# Antibody Fv variants against the molybdopterin synthase sulfur carrier subunit

The target is the small sulfur carrier subunit of molybdopterin synthase.

Target sequence: MKILLFGIAKDIAGAPVIQVDAPVAKVAALKEHLYQQYPRLRELKSCMIAVNKVYATDDAALQPDDEIAVIPPVSGG

Starting Fv: VH: QVQLVQSGAEVKKPGASVKVSCKASGYTFTDYILHWVRQAPGQGLEWVGWIDPYRDYSFYAQKFRGRVTMTRDTSISTAYMELSRLRSDDTAVYYCARVLDDYKMDDLAYWGRGTLVTVSS VL: QAVLTQPPSVSGAPGQRVTISCTGSSSNNIEDYDVQWYQQLPGTAPKLLIYGDDERPSGVPDRFSGSKSGTSASLAITGLQAEDEADYYCQSLDENSLEVVFGGGTQLTVL

Predicted structure:
Amino acid sequence: MKILLFGIAKDIAGAPVIQVDAPVAKVAALKEHLYQQYPRLRELKSCMIAVNKVYATDDAALQPDDEIAVIPPVSGG
Amino acid sequence: QVQLVQSGAEVKKPGASVKVSCKASGYTFTDYILHWVRQAPGQGLEWVGWIDPYRDYSFYAQKFRGRVTMTRDTSISTAYMELSRLRSDDTAVYYCARVLDDYKMDDLAYWGRGTLVTVSS
Amino acid sequence: QAVLTQPPSVSGAPGQRVTISCTGSSSNNIEDYDVQWYQQLPGTAPKLLIYGDDERPSGVPDRFSGSKSGTSASLAITGLQAEDEADYYCQSLDENSLEVVFGGGTQLTVL
Repeated sequence: MKILLFGIAKDIAGAPVIQVDAPVAKVAALKEHLYQQYPRLRELKSCMIAVNKVYATDDAALQPDDEIAVIPPVSGG
Repeated sequence: QVQLVQSGAEVKKPGASVKVSCKASGYTFTDYILHWVRQAPGQGLEWVGWIDPYRDYSFYAQKFRGRVTMTRDTSISTAYMELSRLRSDDTAVYYCARVLDDYKMDDLAYWGRGTLVTVSS
Repeated sequence: QAVLTQPPSVSGAPGQRVTISCTGSSSNNIEDYDVQWYQQLPGTAPKLLIYGDDERPSGVPDRFSGSKSGTSASLAITGLQAEDEADYYCQSLDENSLEVVFGGGTQLTVL
């Protein structure tokens, strides 16, 4: 599963695109996998996920060929 | 110095399409996302979407999804916004704007002068 | 949908202080996300005046200041000058859609 990273998420992961090979069925599971790999993502106010260019909630199901983007909201705190 | 030079005014009929260009200079074009924002005569600012020119990835306001396409040509440092199936309430000045830095995504620091698109029968 | 509400107009005399409010329809829009402010002089493109709630870009005088408390943000202009006569917009993010949202704008008149 290819994940596009935007904004500060690129700097945190050290790349604009990453691969997630873990079996993740929902956005919530994907977020938790990303937080374990990149703990600094958990420090953001929120970690917004777009699936096929549409904002997706934590309970949204994921398909193997979905286009996934991490679009962190800008927040000073 | 950062500059965003936009294409000239357009007059279109309802049902047509328009493609507005935004040529960037004074920075590395692919390092920053560009936003498109419009302003109808006498009205406020309305966000249309943004493009990441490095990856050719666009994110659109729901209101415009299905009618807007944002593209770019990195060889000439130029972004484009195309709006289809035009109607009279699409009459507006269309601005391109660059974010302040590459980790914040909505601090619109540098603006083009705008492109007036008039839609009339 | 998030709505950022601004007064339609404010006025002040030269040398005075004015404030422009920006109130979110959702507490998460203002409370959780940065507020930007833009100045738009007549016939020109908007100019970034404040970012990150209270930060000034280079070249913006310190008589412009931003603040935020709860669901409300405020732009303050001290030492009001004739050239401050403009439209002012707040802007934030709609957390339910990831869309950029502008306030309706405030027309400042200097009397």

The site spans target strand residues such as L4, M48 and I71, loops around F6 and K53 to Y55, a helix beginning near I8, and the tail from P72 to G77. Numbering is sequential along each chain. Nothing here is assayed: structures and binding effects alike are model predictions.

## Mutant 1

Should heavy Y57->L and light S97->W be made, predicted recognition deteriorates sharply from the start. Heavy Y57 lies against target L4, F6, K53, E67 and A69, while light S97 only grazes target Y55. The mutant cannot be placed reliably, so blaming the lost ring is an inference.

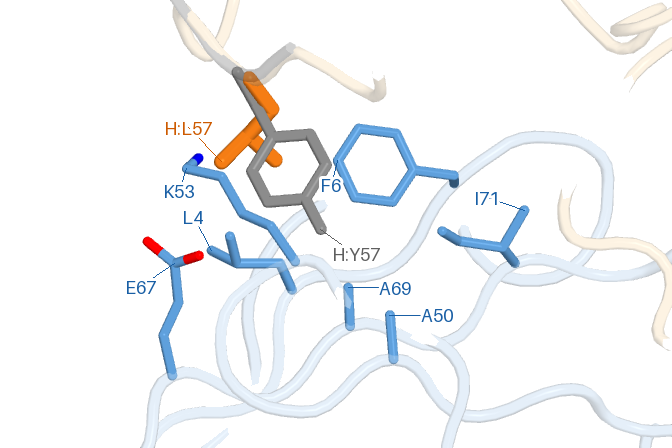
Heavy Y57->L overlaid on the starting pose, with the old side chain gray, the new one orange, and target residues including L4, F6 and K53 blue. In every panel, a dashed line is a polar contact in that particular model; the description keeps to bonds found in a majority of the models.

## Mutant 2

Carrying heavy W50->L and light S97->M, this binder is predicted to underperform the start. Heavy W50 covers target F6 and I71, a hydrophobic pair that leucine may be too small to span, though the new pose is uncertain.

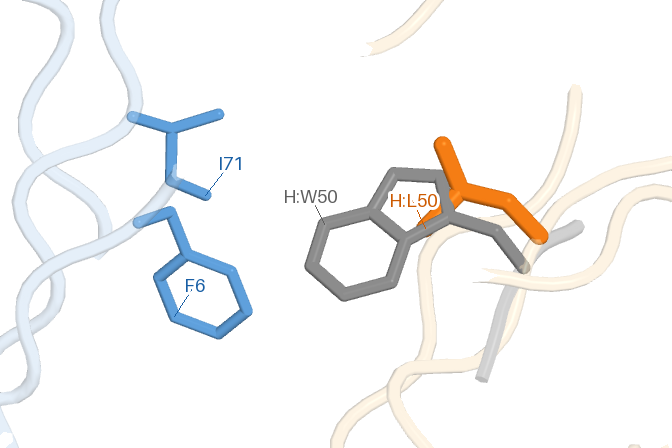
Heavy W50->L beside target F6 and I71.

## Mutant 3

After heavy F59->V and light L93->I, the modelled interface is more stable, making this the current lead. Heavy 59 shifts from target K53 to Y55, and light 93 from target P73 to V74. Heavy W50 gains a hydrogen bond to target Y55, heavy Y60 pairs backbones with target K53, and heavy R65 meets target V54. A closer fit along that loop may explain the gain.

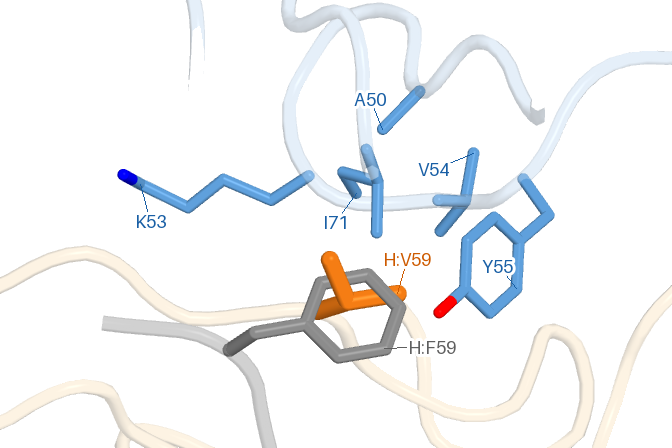
Heavy F59->V beside target K53, V54 and Y55.

## Mutant 4

Computed against the current lead, light Y33->S with light E99->Y is strongly negative for binding. Light Y33 rests on target S46, and light E99 skims target Y55. With no dependable pose for the mutant, lost packing and added bulk both remain possible causes.

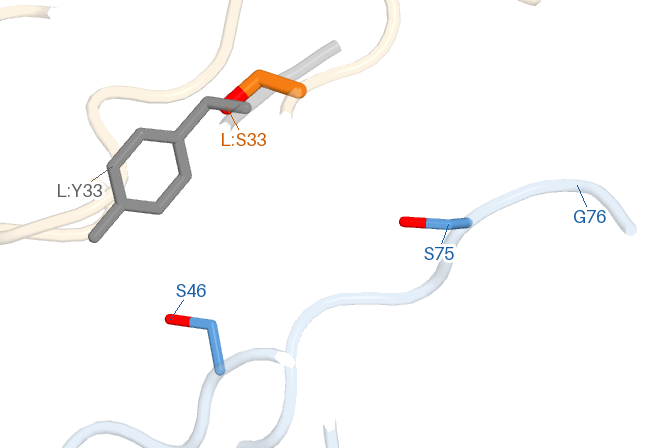
Light Y33->S beside target S46, S75 and G76.

## Mutant 5

With heavy R55->S and light L98->A, recognition is expected to deteriorate. Heavy R55 hydrogen-bonds to the backbone of target L5 and P16 and leans on F6, whereas serine merely brushes F6. Light A98 still contacts target M48 and Y55, presumably burying less surface than leucine. Either truncation could be responsible.

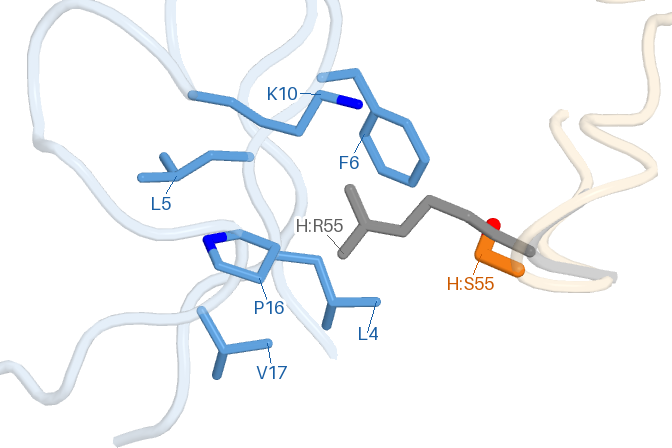
Heavy R55->S beside target L5, F6 and P16.

## Mutant 6

The binder with heavy M105->W and light E99->L is predicted to underperform the current lead. Heavy 105 trades target V74 for F6 and I71, while light 99 loses its faint touch on target Y55. Tryptophan on a hydrophobic patch looks reasonable, so the contacts do not explain the decline.

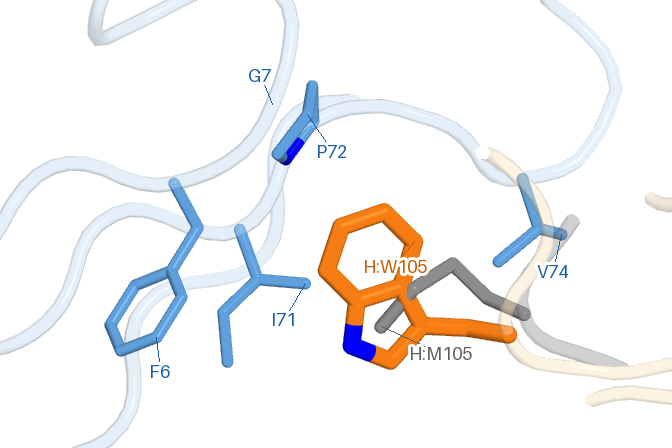
Heavy M105->W beside target F6, I71 and V74.

## Mutant 7

After heavy Y57->I and light D32->N, the modelled interface is far less stable. Isoleucine keeps target L4 and F6 but gives up E67 and A69, while light 32 stays marginal. Both mutants that put an aliphatic residue at heavy 57 fare badly, suggesting that tyrosine's reach matters.

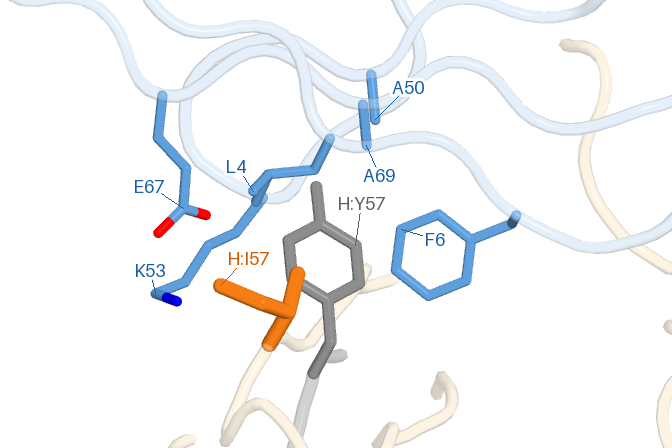
Heavy Y57->I beside target L4, F6, E67 and A69.

## Mutant 8

Heavy D101->G with heavy K104->S computes as positive for binding and becomes the current lead. Neither old side chain holds a steady target contact. Now heavy S104 hydrogen-bonds to the backbone of target G76 and G77, heavy G101 grazes G77, and heavy Y103 adds packing and a backbone bond there. Smaller residues plausibly let the loop approach these glycines, which offer only backbone to grip.

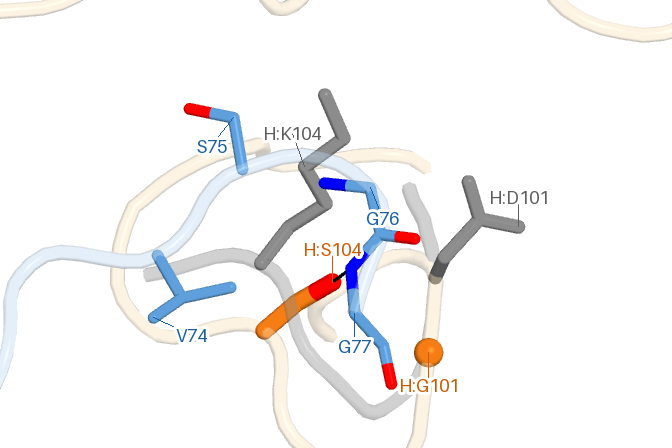
Heavy K104->S and D101->G beside target V74 to G77.

## Mutant 9

Should heavy R55->L and heavy G101->S be made, predicted recognition falls steeply. Leucine keeps target F6 but cannot hydrogen-bond to L5 and P16. Heavy S101 bonds to the backbone of target G76, yet heavy Y103 loses target G7 and G77. The disturbed tail grip may matter as much as the missing arginine, or more.

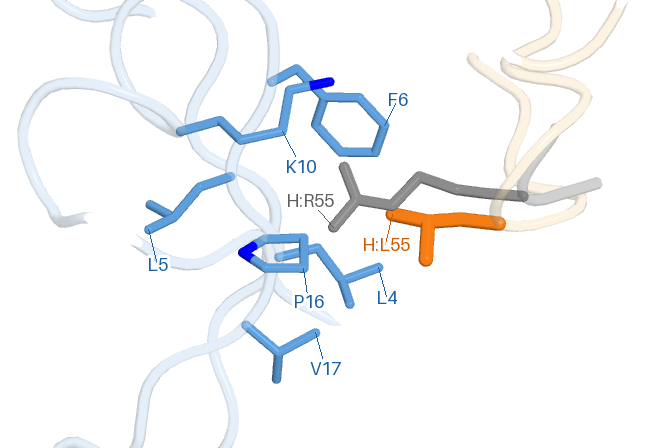
Heavy R55->L beside target L5, F6 and P16.

## Mutant 10

Carrying heavy R55->I and heavy D107->Q, this binder is predicted to trail the current lead badly. Isoleucine likewise retains target F6 without arginine's bonds. Heavy D107 sits against target S75 and bonds to the G76 backbone, whereas glutamine hardly reaches G76. Heavy Y103 again releases target G77, so a looser tail may contribute.

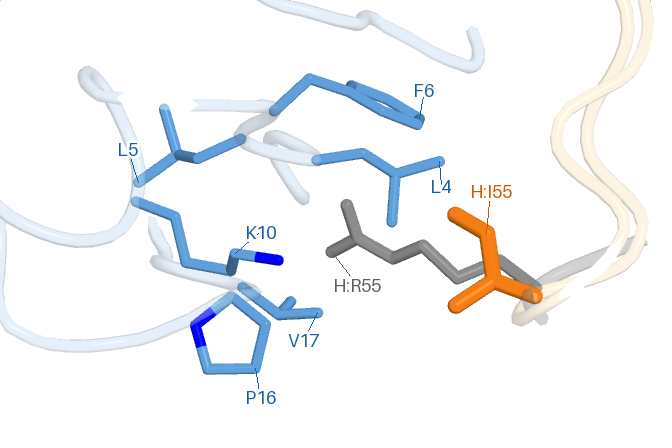
Heavy R55->I beside target L5, F6 and P16.

## Mutant 11

After light Y51->F and light G52->Y, the interface is expected to be less stable. Without its hydroxyl, framework residue light 51 no longer contacts target S75 and G76, and the new ring at light 52 only skims target V74 and S75. Heavy Y103 and S104 both lose target G77, suggesting a displaced tail.

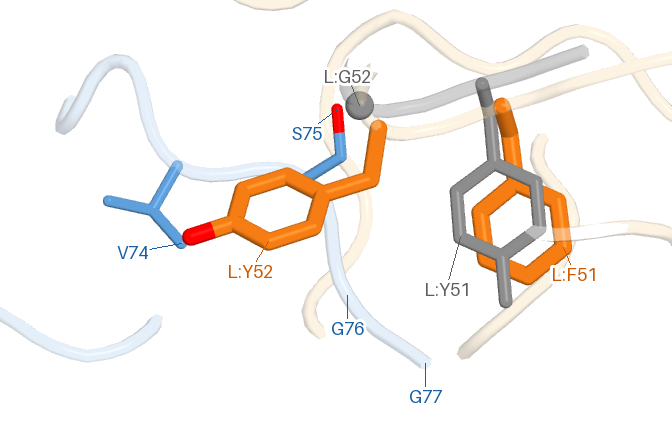
Light G52->Y and Y51->F beside target V74 to G77.

## Mutant 12

Computed against the current lead, heavy D106->T with light Q36->T is negative for binding. Both original residues hydrogen-bond to target S75, and neither threonine keeps a steady contact. The heavy chain's bonds to target G77 also vanish. Removing two S75 partners together probably loosens the tail.

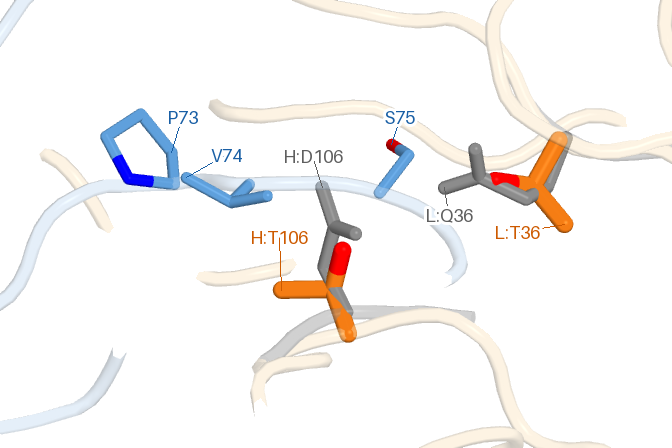
Heavy D106->T and light Q36->T beside target P73, V74 and S75.

## Mutant 13

With heavy V59->F and heavy D106->T, predicted recognition improves, and the current lead takes both. The restored phenylalanine covers target A50, K53 and V54 in place of valine's V54 and Y55, although the hydrogen bonds gained in mutant 3 disappear. Heavy 106 exchanges its bond to target S75 for packing on P73, this time with light Q36 intact. The value of either substitution apparently depends on its company.

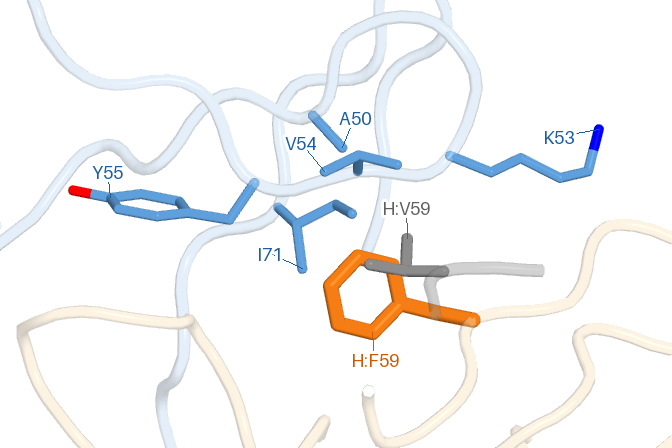
Heavy V59->F beside target A50, K53, V54 and Y55.

## Mutant 14

The binder with light D32->Y and light G52->D is predicted to underperform the current lead. Light D32 lies against target K45, which tyrosine scarcely reaches, while light 52 keeps its backbone bond to target S75. Losing an acid beside lysine may hurt, as may crowding the tail.

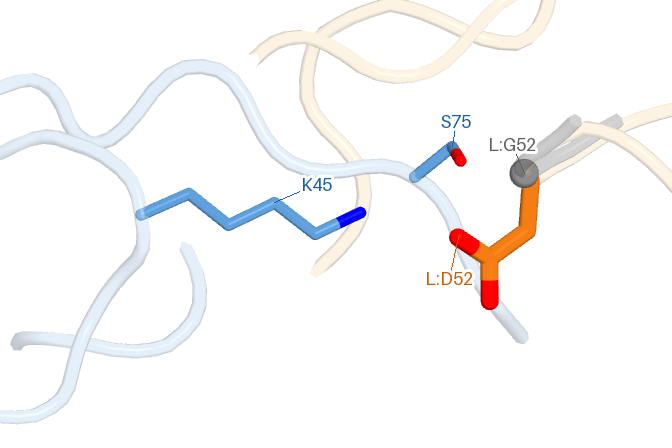
Light G52->D with target K45 and S75.

## Mutant 15

After heavy R55->L and heavy D102->I, the modelled interface is more stable, and both substitutions are kept. Leucine retains target F6, forfeiting arginine's backbone bonds but removing a positive charge near target K10. Heavy I102 only brushes target K10 and G77, yet neighboring Y103 gains hydrogen bonds to target I8 and D11, and heavy Y54 settles on target P16. Since mutant 9 has the same leucine, charge relief alone seems insufficient.

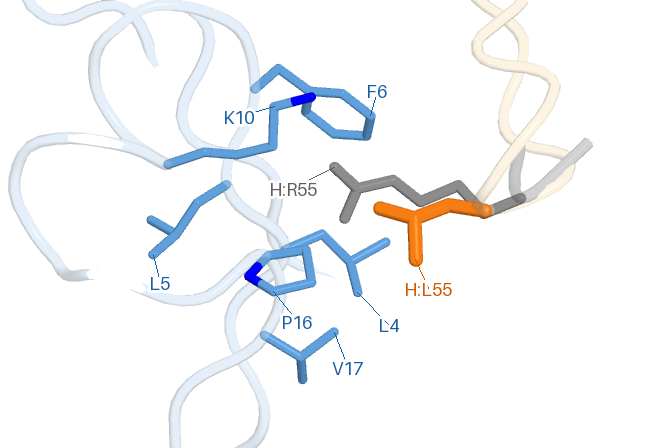
Heavy R55->L beside target F6, K10 and P16.

## What this target wants

Mutant 15 is the best overall, with predicted binding far above the start. It carries heavy R55->L, D101->G, D102->I, K104->S and D106->T, plus light L93->I.

Final Fv: VH: QVQLVQSGAEVKKPGASVKVSCKASGYTFTDYILHWVRQAPGQGLEWVGWIDPYLDYSFYAQKFRGRVTMTRDTSISTAYMELSRLRSDDTAVYYCARVLGIYSMTDLAYWGRGTLVTVSS VL: QAVLTQPPSVSGAPGQRVTISCTGSSSNNIEDYDVQWYQQLPGTAPKLLIYGDDERPSGVPDRFSGSKSGTSASLAITGLQAEDEADYYCQSIDENSLEVVFGGGTQLTVL

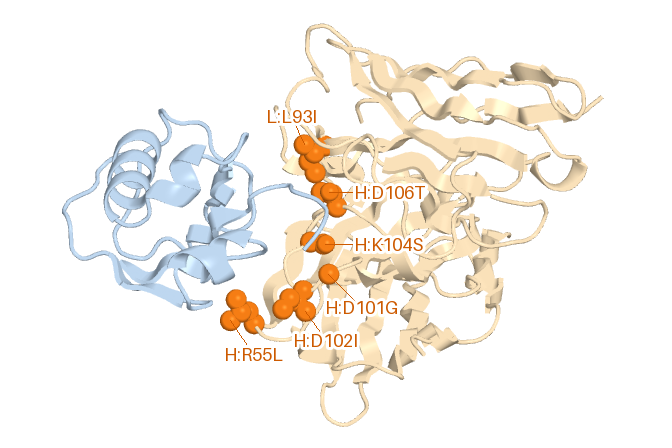
The final complex, with the target pale blue, the binder pale orange and side chains that differ from the start as orange spheres.

The predictions favor aromatics at heavy W50 and Y57 over the target's F6 patch, supported by hydrophobic heavy F59, heavy M105 and light L98. Heavy Y103 bridges the target's helix and tail, while light Y33 covers target S46 and P73. Along the tail, they favor small residues at heavy 101 and 104, with polar partners for target S75 and G76 at heavy D107 and light D34, Q36 and Y51.

They disfavor shrinking heavy W50, heavy Y57 or light Y33, enlarging heavy M105 or light G52, and changes that release target G77. Every mutant pairs two substitutions, so each single-position preference remains an inference.